# A minibinder against a response regulator domain

The target was a response regulatory domain-containing protein from Gammaproteobacteria, possibly a single domain of it: MNVLVVEDNKAVSLIICRIIEELGHQYVLAADGEAALRLYHQRDIDLLILDVELPILDGFTVARDVRNGNAHIPILFISGNSSEACFQQCLDAGGDTLMPKPLRPSELRTWLNSRLVTHHNSAPASPAAG

The starting design was a 92-residue minibinder: SREEIIRKLIEFLKRLLRLHGIIPDDGDGDDWDEVEEDIEDYLDAMDDNEIYVLYAYASWDDLTEKRRKIARKLTRKIDRFVDRIARRRRRR

Predicted structure:
């Protein structure tokens, strides 16, 4: 699985990338929204982790562009602003949820595992919702 | 011990510099010796509370809400420090 990580804060991006590696997945790192869109269109991206506050193009603009292209990939927003208004803006832009920075590693692991299940040699059958 | 914590934080910051291409993956010992001195000086200037919070953050531990507030400020301080290192190396 290939995760596009869009974060300009270097310490935050290291934590995210380390967790992705620990889970056995790959990442592509972008430090601004323009680079994020370029890499998204050049690479096979399975999941997007997207800072709301990015230079050049903000995270909402990136998410809208991705959704406008019919992508169904999971989008996790991250932000230093955890207000309800920010959360609603993330959902309106097509994000699945918002996690406040600094991230809780346990929450990030859980969220990524539920979206990046590797099922190549095993049955990834979820029980029927009941 | 504080000395073990500092050693692990040095490795954390070096990994950060490598991830962002400030030090190339194949950098030699001369590249790292100069940067390591800068890192040591930076960490020596931090107070004990900041050091312990940064260590917990760098150890992938969930932080208490009080420590999360401190870590939020620390990640911005770290970013400014890293940018200073990057500028210095580009002038070389």
């Amino acid at each position: 699985m290939n995760v596009l990580v869009v974060e300009d804060n270097k310490a935050v991006s290291l934590i995210i990338c380390r967790i992705i590696e620990e889970l056995g997945h790959q990442y592509v790192l972008a430090a601004d929204g323009e680079a994020a869109l370029r890499l998204y269109h050049q690479r096979d991206i399975d999941l997007l982790i997207l800072d709301v506050e990015l230079p050049i193009l903000d995270g909402f603009t990136v998410a809208r562009d991705v959704r406008n292209g019919n992508a169904h990939i999971p989008i996790l927003f991250i932000s230093g602003n955890s207000s309800e208004a920010c959360f609603q803006q993330c959902l309106d832009a097509g994000g699945d949820t918002l996690m406040p920075k600094p991230l809780r590693p346990s929450e990030l692991r859980t969220w990524l595992n539920s979206r990046l299940v590797t099922h190549h040699n095993s049955a990834p059958a979820s029980p029927a919702a009941g | 011990s504080r000395e073990e914590i500092i050693r692990k934080l040095i490795e954390f910051l070096k990994r950060l510099l490598r991830l962002h291409g400030i030090i190339p993956d194949d950098g030699d010992g001369d590249d790292w010796d100069e940067v390591e001195e800068d890192i040591e000086d930076y960490l020596d200037a931090m107070d004990d509370n900041e050091i312990y919070v940064l260590y917990a953050y760098a150890s992938w531990d969930d932080l208490t809400e009080k420590r999360r507030k401190i870590a939020r400020k620390l990640t911005r301080k770290i970013d400014r420090f890293v940018d200073r290192i990057a500028r210095r190396r580009r002038r070389r």

The site centred on a target helix carrying Lys10, Ala11, Leu14, Ile15 and Arg18, flanked by a loop containing Pro102 and Arg104. The binder's first helix lay across Lys10, Leu14 and Arg18, while its fourth ran from Pro102 to Asn9 and Lys10. All structures and binding effects described here were computed, and none was measured.

## Leu63→Phe

Predicted affinity after Leu63→Phe was lower than for the starting design, the initial running best. Leu63, in a binder loop, had made no lasting contact with the target, and the mutant could not be placed reliably. The contacts did not explain the loss.

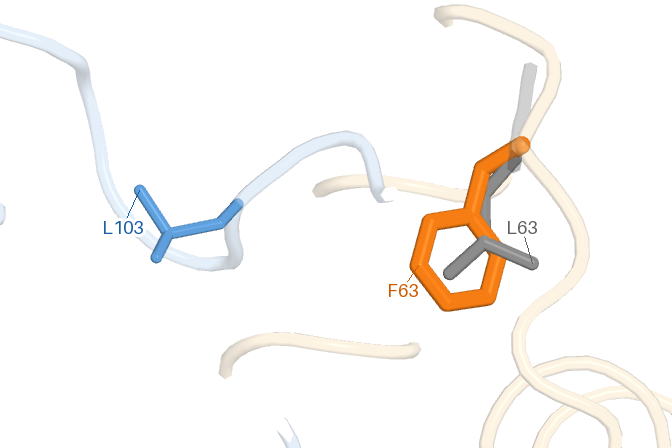
Leu63→Phe near the target's Leu103, with the old side chain gray, the new one orange and target residues blue. Dashes in these pictures mark polar contacts in a single prediction; a bond that most other predictions lack is treated as absent in the text.

## Arg68→Lys

Against the running best, Arg68→Lys was a predicted loss. On the binder's fourth helix, Arg68 had hydrogen-bonded to the backbone of the target's Pro102 and rested against Pro102 and Arg104, despite sharing the latter's charge. The mutant had no dependable bound model. Lysine keeps the charge, so arginine's flat, hydrogen-bonding guanidinium group may have been what mattered.

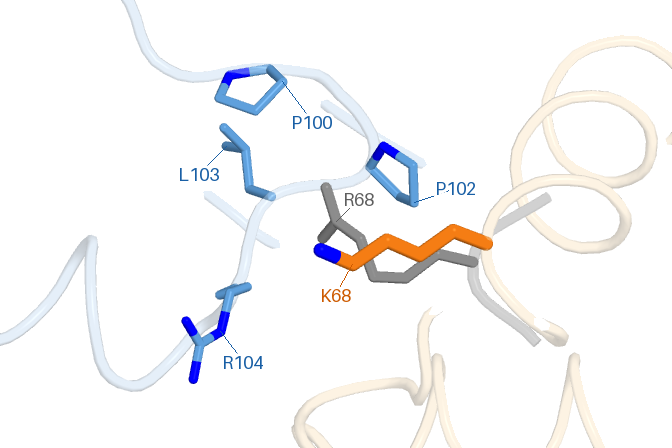
Arg68→Lys with the target's Pro100, Pro102, Leu103 and Arg104.

## Leu16→Tyr

Leu16→Tyr was predicted to destabilize binding. Leu16, on the binder's first helix, had nestled among the target's Lys10, Ala11 and Leu14, but with tyrosine no convincing complex emerged. A large ring with a polar tip was probably too much for that space.

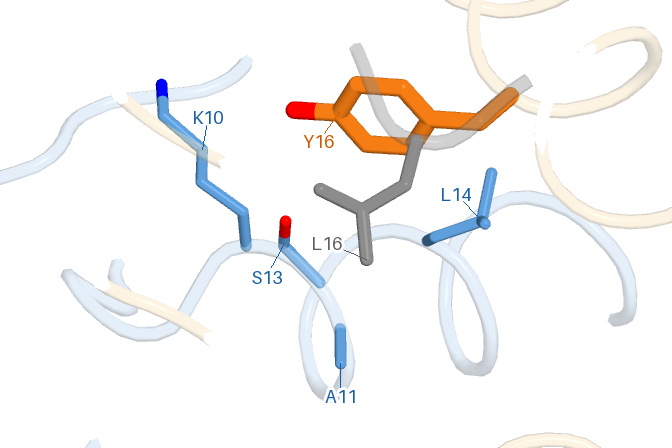
Leu16→Tyr with the target's Lys10, Ala11, Ser13 and Leu14.

## Leu63→Tyr

Modelled affinity fell with Leu63→Tyr. As with phenylalanine, a binder residue without stable target contacts was replaced, and the binding arrangement became uncertain. Aromatic rings may have disturbed the loop, whose neighbouring Asp62 hydrogen-bonded to the target's Ser106.

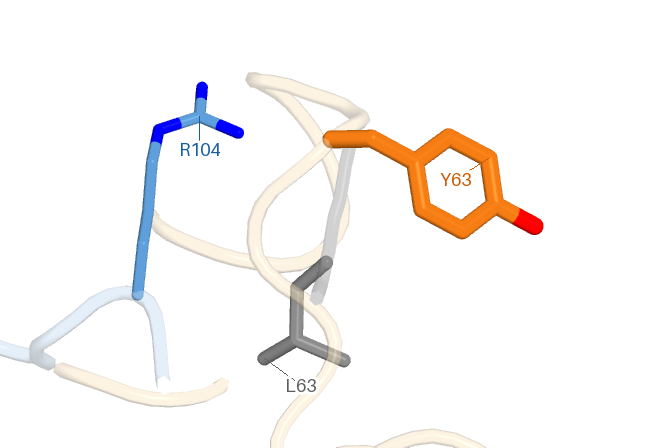
Leu63→Tyr, laid onto the earlier design's pose, near the target's Arg104.

## Arg15→Glu

Arg15→Glu gave a predicted gain and became the running best. On the binder's first helix, Arg15 had touched the target's Leu14 and Arg18, putting two positive charges close together. Glu15 still lay against Arg18 but now formed a salt bridge with it. Turning repulsion into attraction was the likely benefit. Elsewhere, the binder's Tyr57 gained a hydrogen bond to the target's Ala11 backbone, and its Asp62 met the target's Arg104.

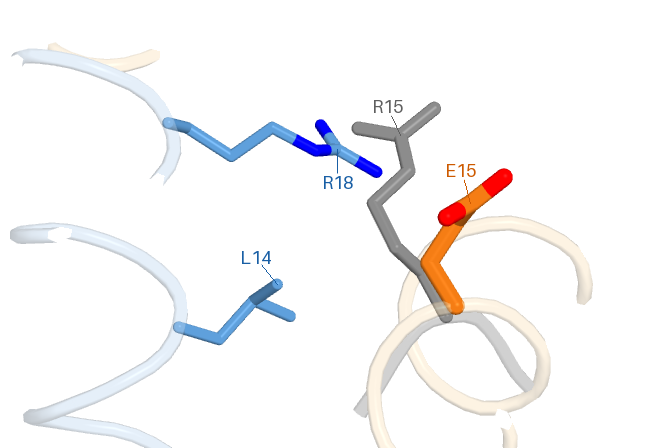
Arg15→Glu with the target's Leu14 and Arg18.

## Leu16→Ile

Leu16→Ile was computed to stabilize binding and was carried forward alongside Glu15. Isoleucine touched the same target residues as leucine: Lys10, Ala11 and Leu14. The binder's Ile78 picked up contact with Ala11, while its Tyr57 lost both the Ala11 hydrogen bond and contact with the target's Pro102. These exchanges gave no clear explanation, although isoleucine, unlike tyrosine, may have refined the fit without adding bulk.

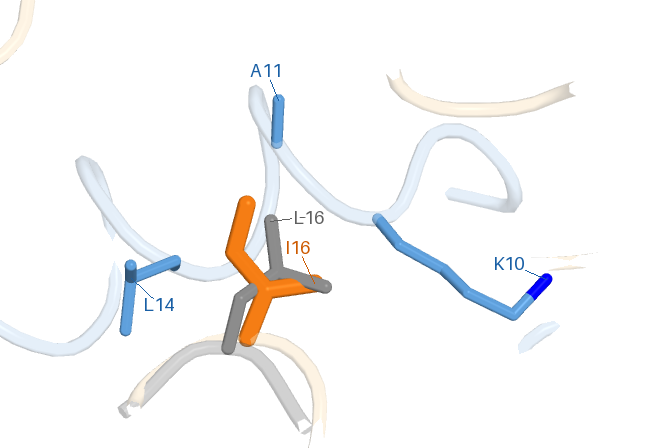
Leu16→Ile with the target's Lys10, Ala11 and Leu14.

## Ala71→Glu

Predicted affinity following Ala71→Glu was far lower. Ala71, on the binder's fourth helix, had only grazed the target's Pro102. Glu71 made fuller contact with it, as did the binder's Arg72, and the binder's Tyr57 touched and hydrogen-bonded to the target's Ala11. The added contacts did not account for the drop. One possibility was the cost of stripping water from a carboxylate beside a nonpolar ring.

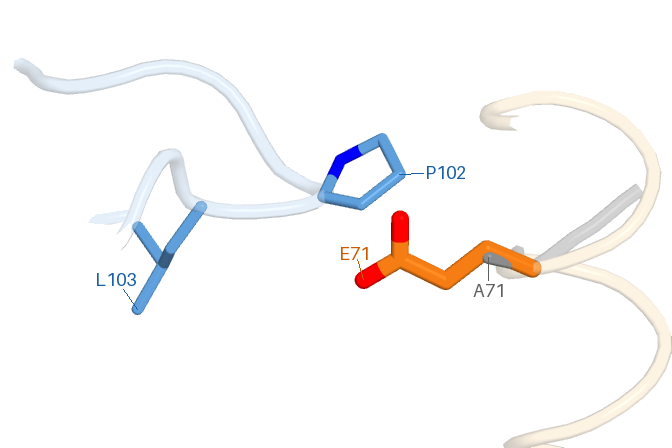
Ala71→Glu with the target's Pro102 and Leu103.

## His20→Glu + Asp79→Asn

Compared with the running best, His20→Glu + Asp79→Asn was a modelled loss. On the binder's first helix, Glu20 kept histidine's contact with the target's Lys10 but lacked its hydrogen bond to Ser13. On the fourth helix, Asn79 behaved like aspartate, touching the target's Asn9 and hydrogen-bonding to the Lys10 backbone.

The binder's Ile22 also left Lys10, while its Tyr57 and Arg72 gained the same contacts as in the previous mutant. The missing Ser13 bond was a plausible cause, but the two mutations were not tested separately.

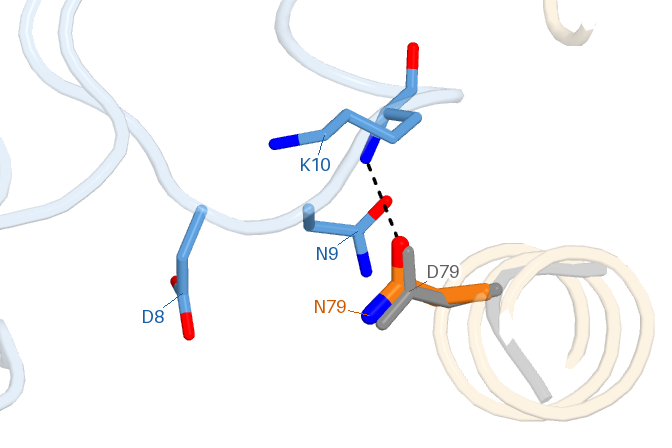
Asp79→Asn with the target's Asp8, Asn9 and Lys10.

## Asp79→Tyr

Asp79→Tyr was predicted to destabilize binding severely. The binder's Asp79 had sat against the target's Asn9 and bonded to the Lys10 backbone, and the tyrosine mutant yielded no trustworthy complex. Reaching a backbone takes a close approach, which a bulky ring probably prevented.

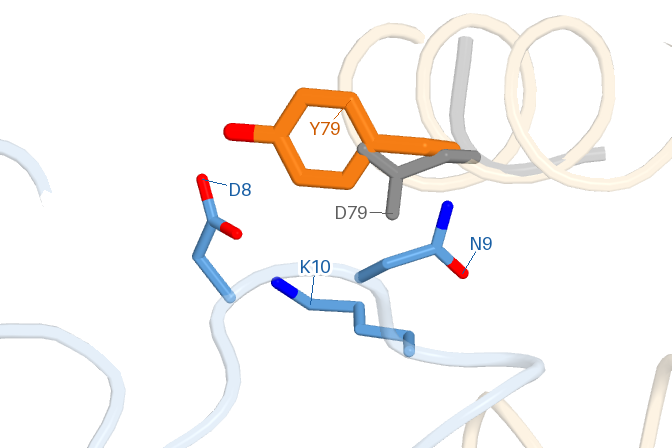
Asp79→Tyr with the target's Asp8, Asn9 and Lys10.

## Asp79→Arg

Computed affinity after Asp79→Arg was much lower, again without a reliable bound structure. Arginine is long and cannot accept a hydrogen bond as aspartate does, and it would have brought positive charge near the target's Lys10. Together with tyrosine, it suggested that this binder position needed a short side chain.

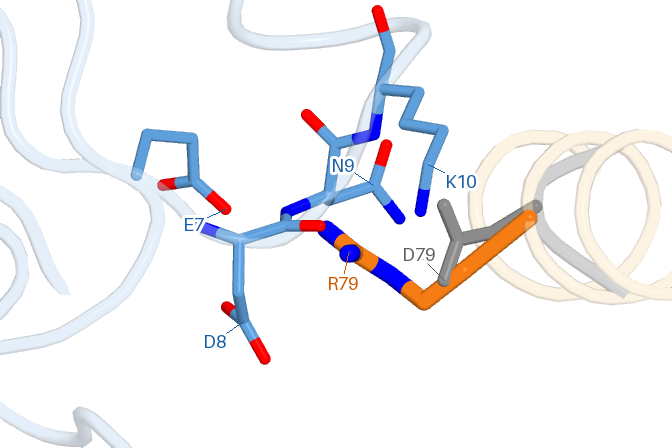
Asp79→Arg, laid onto the earlier design's pose, with the target's Glu7, Asp8, Asn9 and Lys10.

## Arg72→Ala + Asp79→Asn

Arg72→Ala + Asp79→Asn came out as a predicted gain, and both mutations joined the running best. On the binder's fourth helix, Arg72 had only brushed the target's Gly80, Lys101 and Pro102, and Ala72 just brushed Pro102. Asn79 preserved the contact with the target's Asn9 and the bond to the Lys10 backbone.

Removing a loosely engaged positive charge near Lys101 may have helped. However, Asn79 had now appeared in both a losing and a winning pair, and neither mutation could be credited alone.

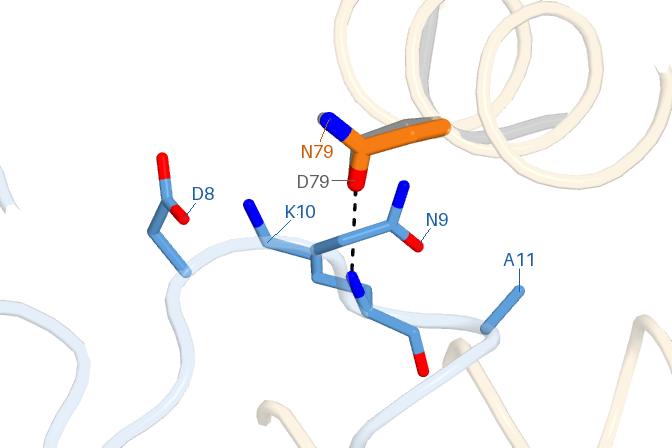
Asp79→Asn with the target's Asp8, Asn9, Lys10 and Ala11.

## Arg68→Trp

Arg68→Trp was modelled as destabilizing for binding. Tryptophan spread over the target's Pro100, Lys101, Pro102 and Arg104 but gave up arginine's hydrogen bond to the Pro102 backbone. The binder's Leu63 backbone gained a bond to Arg104, and its Ala72 settled against Pro102. As lysine had also lost, arginine's particular bonding geometry seemed to matter more than charge or broad coverage.

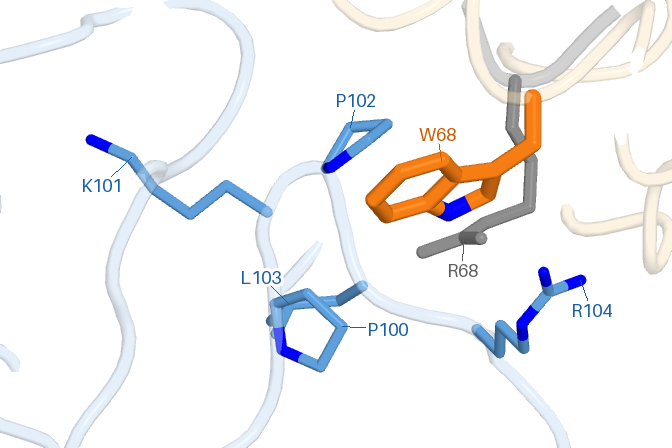
Arg68→Trp with the target's Pro100, Lys101, Pro102, Leu103 and Arg104.

## Leu19→Phe + Ile22→Trp

Predicted affinity following Leu19→Phe + Ile22→Trp was about unchanged, and the running best stayed. On the binder's first helix, Phe19 met the same target residues as leucine: Leu14, Cys17, Tyr27 and Leu29. In the following loop, Trp22 lost isoleucine's contact with the target's Lys10.

The binder's Arg68 gained a bond to the target's Pro100 backbone, but its Thr75 and Ile78 left the target's Ala11, and its Val82 left Lys10. The mutations may each have been neutral or may have offset one another.

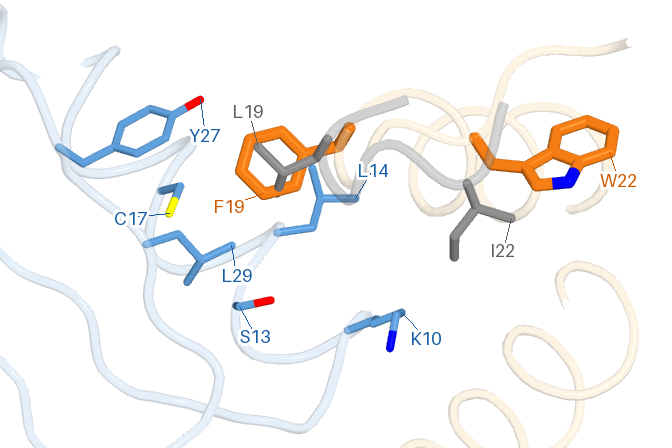
Leu19→Phe + Ile22→Trp with the target's Lys10, Ser13, Leu14, Cys17, Tyr27 and Leu29.

## Asp83→Glu

Against the running best, Asp83→Glu was roughly a wash in predicted binding and was not kept. Both acids formed a salt bridge from the binder's fourth helix to the target's Lys10. The flexible lysine could presumably accommodate either length.

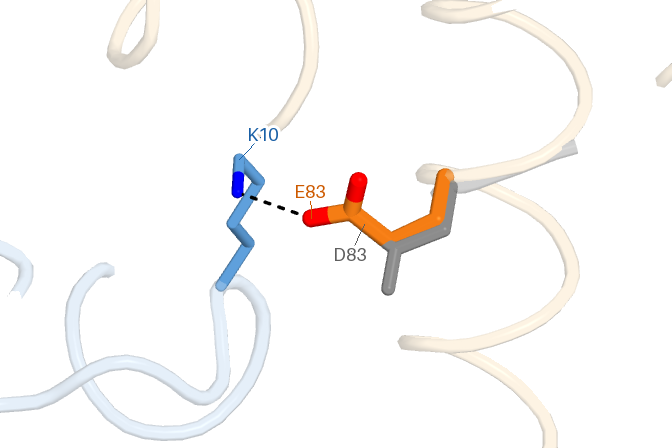
Asp83→Glu with the target's Lys10.

## Val82→Glu

Val82→Glu was expected to destabilize binding. Val82, on the binder's fourth helix, had leaned against the target's Lys10, whereas glutamate scarcely reached it and formed no salt bridge. The binder's Ile78 also lost the target's Ala11. Lysine has a hydrocarbon stem as well as a charged tip, and this position probably served the stem.

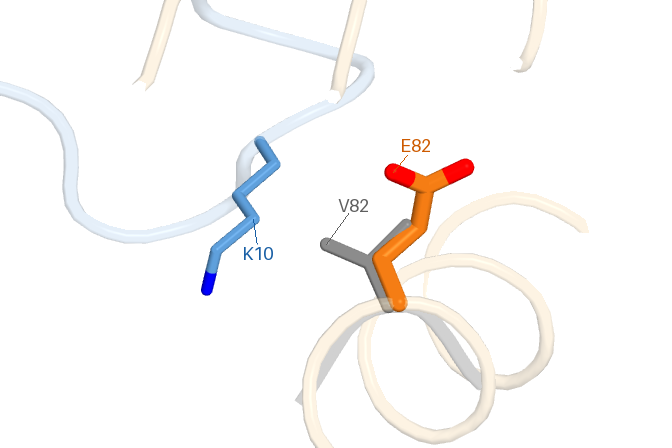
Val82→Glu with the target's Lys10.

## Thr75→Glu

Modelled affinity rose with Thr75→Glu, which became the running best. This residue on the binder's fourth helix kept its backbone hydrogen bond to the target's Asn9 and its contact with Val12, but traded Ala11 for Pro102. The binder's Ala71 and Ala72 also closed against Pro102. No salt bridge appeared at Glu75, so closer seating on the proline was the likelier explanation.

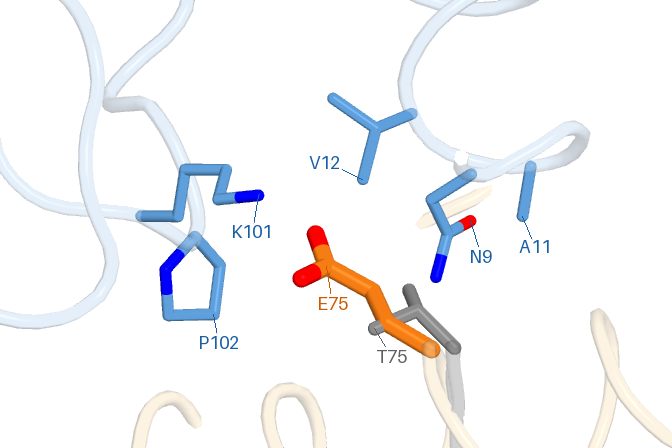
Thr75→Glu with the target's Asn9, Ala11, Val12, Lys101 and Pro102.

## The final design

The best design overall carried Arg15→Glu + Leu16→Ile + Arg72→Ala + Thr75→Glu + Asp79→Asn. It was predicted to bind far better than the start, with a confidently modelled interface.

Its sequence was: SREEIIRKLIEFLKEILRLHGIIPDDGDGDDWDEVEEDIEDYLDAMDDNEIYVLYAYASWDDLTEKRRKIAAKLERKINRFVDRIARRRRRR

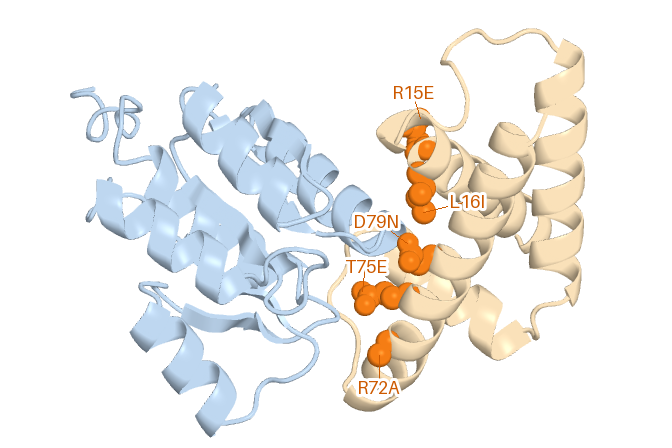
The whole final complex, with the target pale blue, the binder pale orange and side chains that differ from the start as orange spheres.

## What this target wants from a binder

The predictions favored nonpolar cover for the target's Ala11, Leu14 and Ile15, supplied by the binder's Phe12, Ile16, Leu19, Tyr57, Trp60 and Ile78, with a compact aliphatic residue at position 16. They also favored acids where salt bridges could form: the binder's Glu15 with the target's Arg18, and Asp or Glu at binder position 83 with Lys10. The final model also paired the binder's Glu65 with the target's Arg104.

Hydrogen bonds ran from the binder's His20, Asp62 and Arg68 to the target's Ser13, Ser106 and Pro102 backbone, respectively. On the binder's fourth helix, the models favored alanine at 71, glutamate at 75, a short polar residue at 79 and valine at 82, with alanine at 72 supported only alongside Asn79.

The predictions disfavored aromatic rings at binder positions 16, 63 and 79, arginine at 15 or 79, lysine or tryptophan at 68, and glutamate at 71 or 82.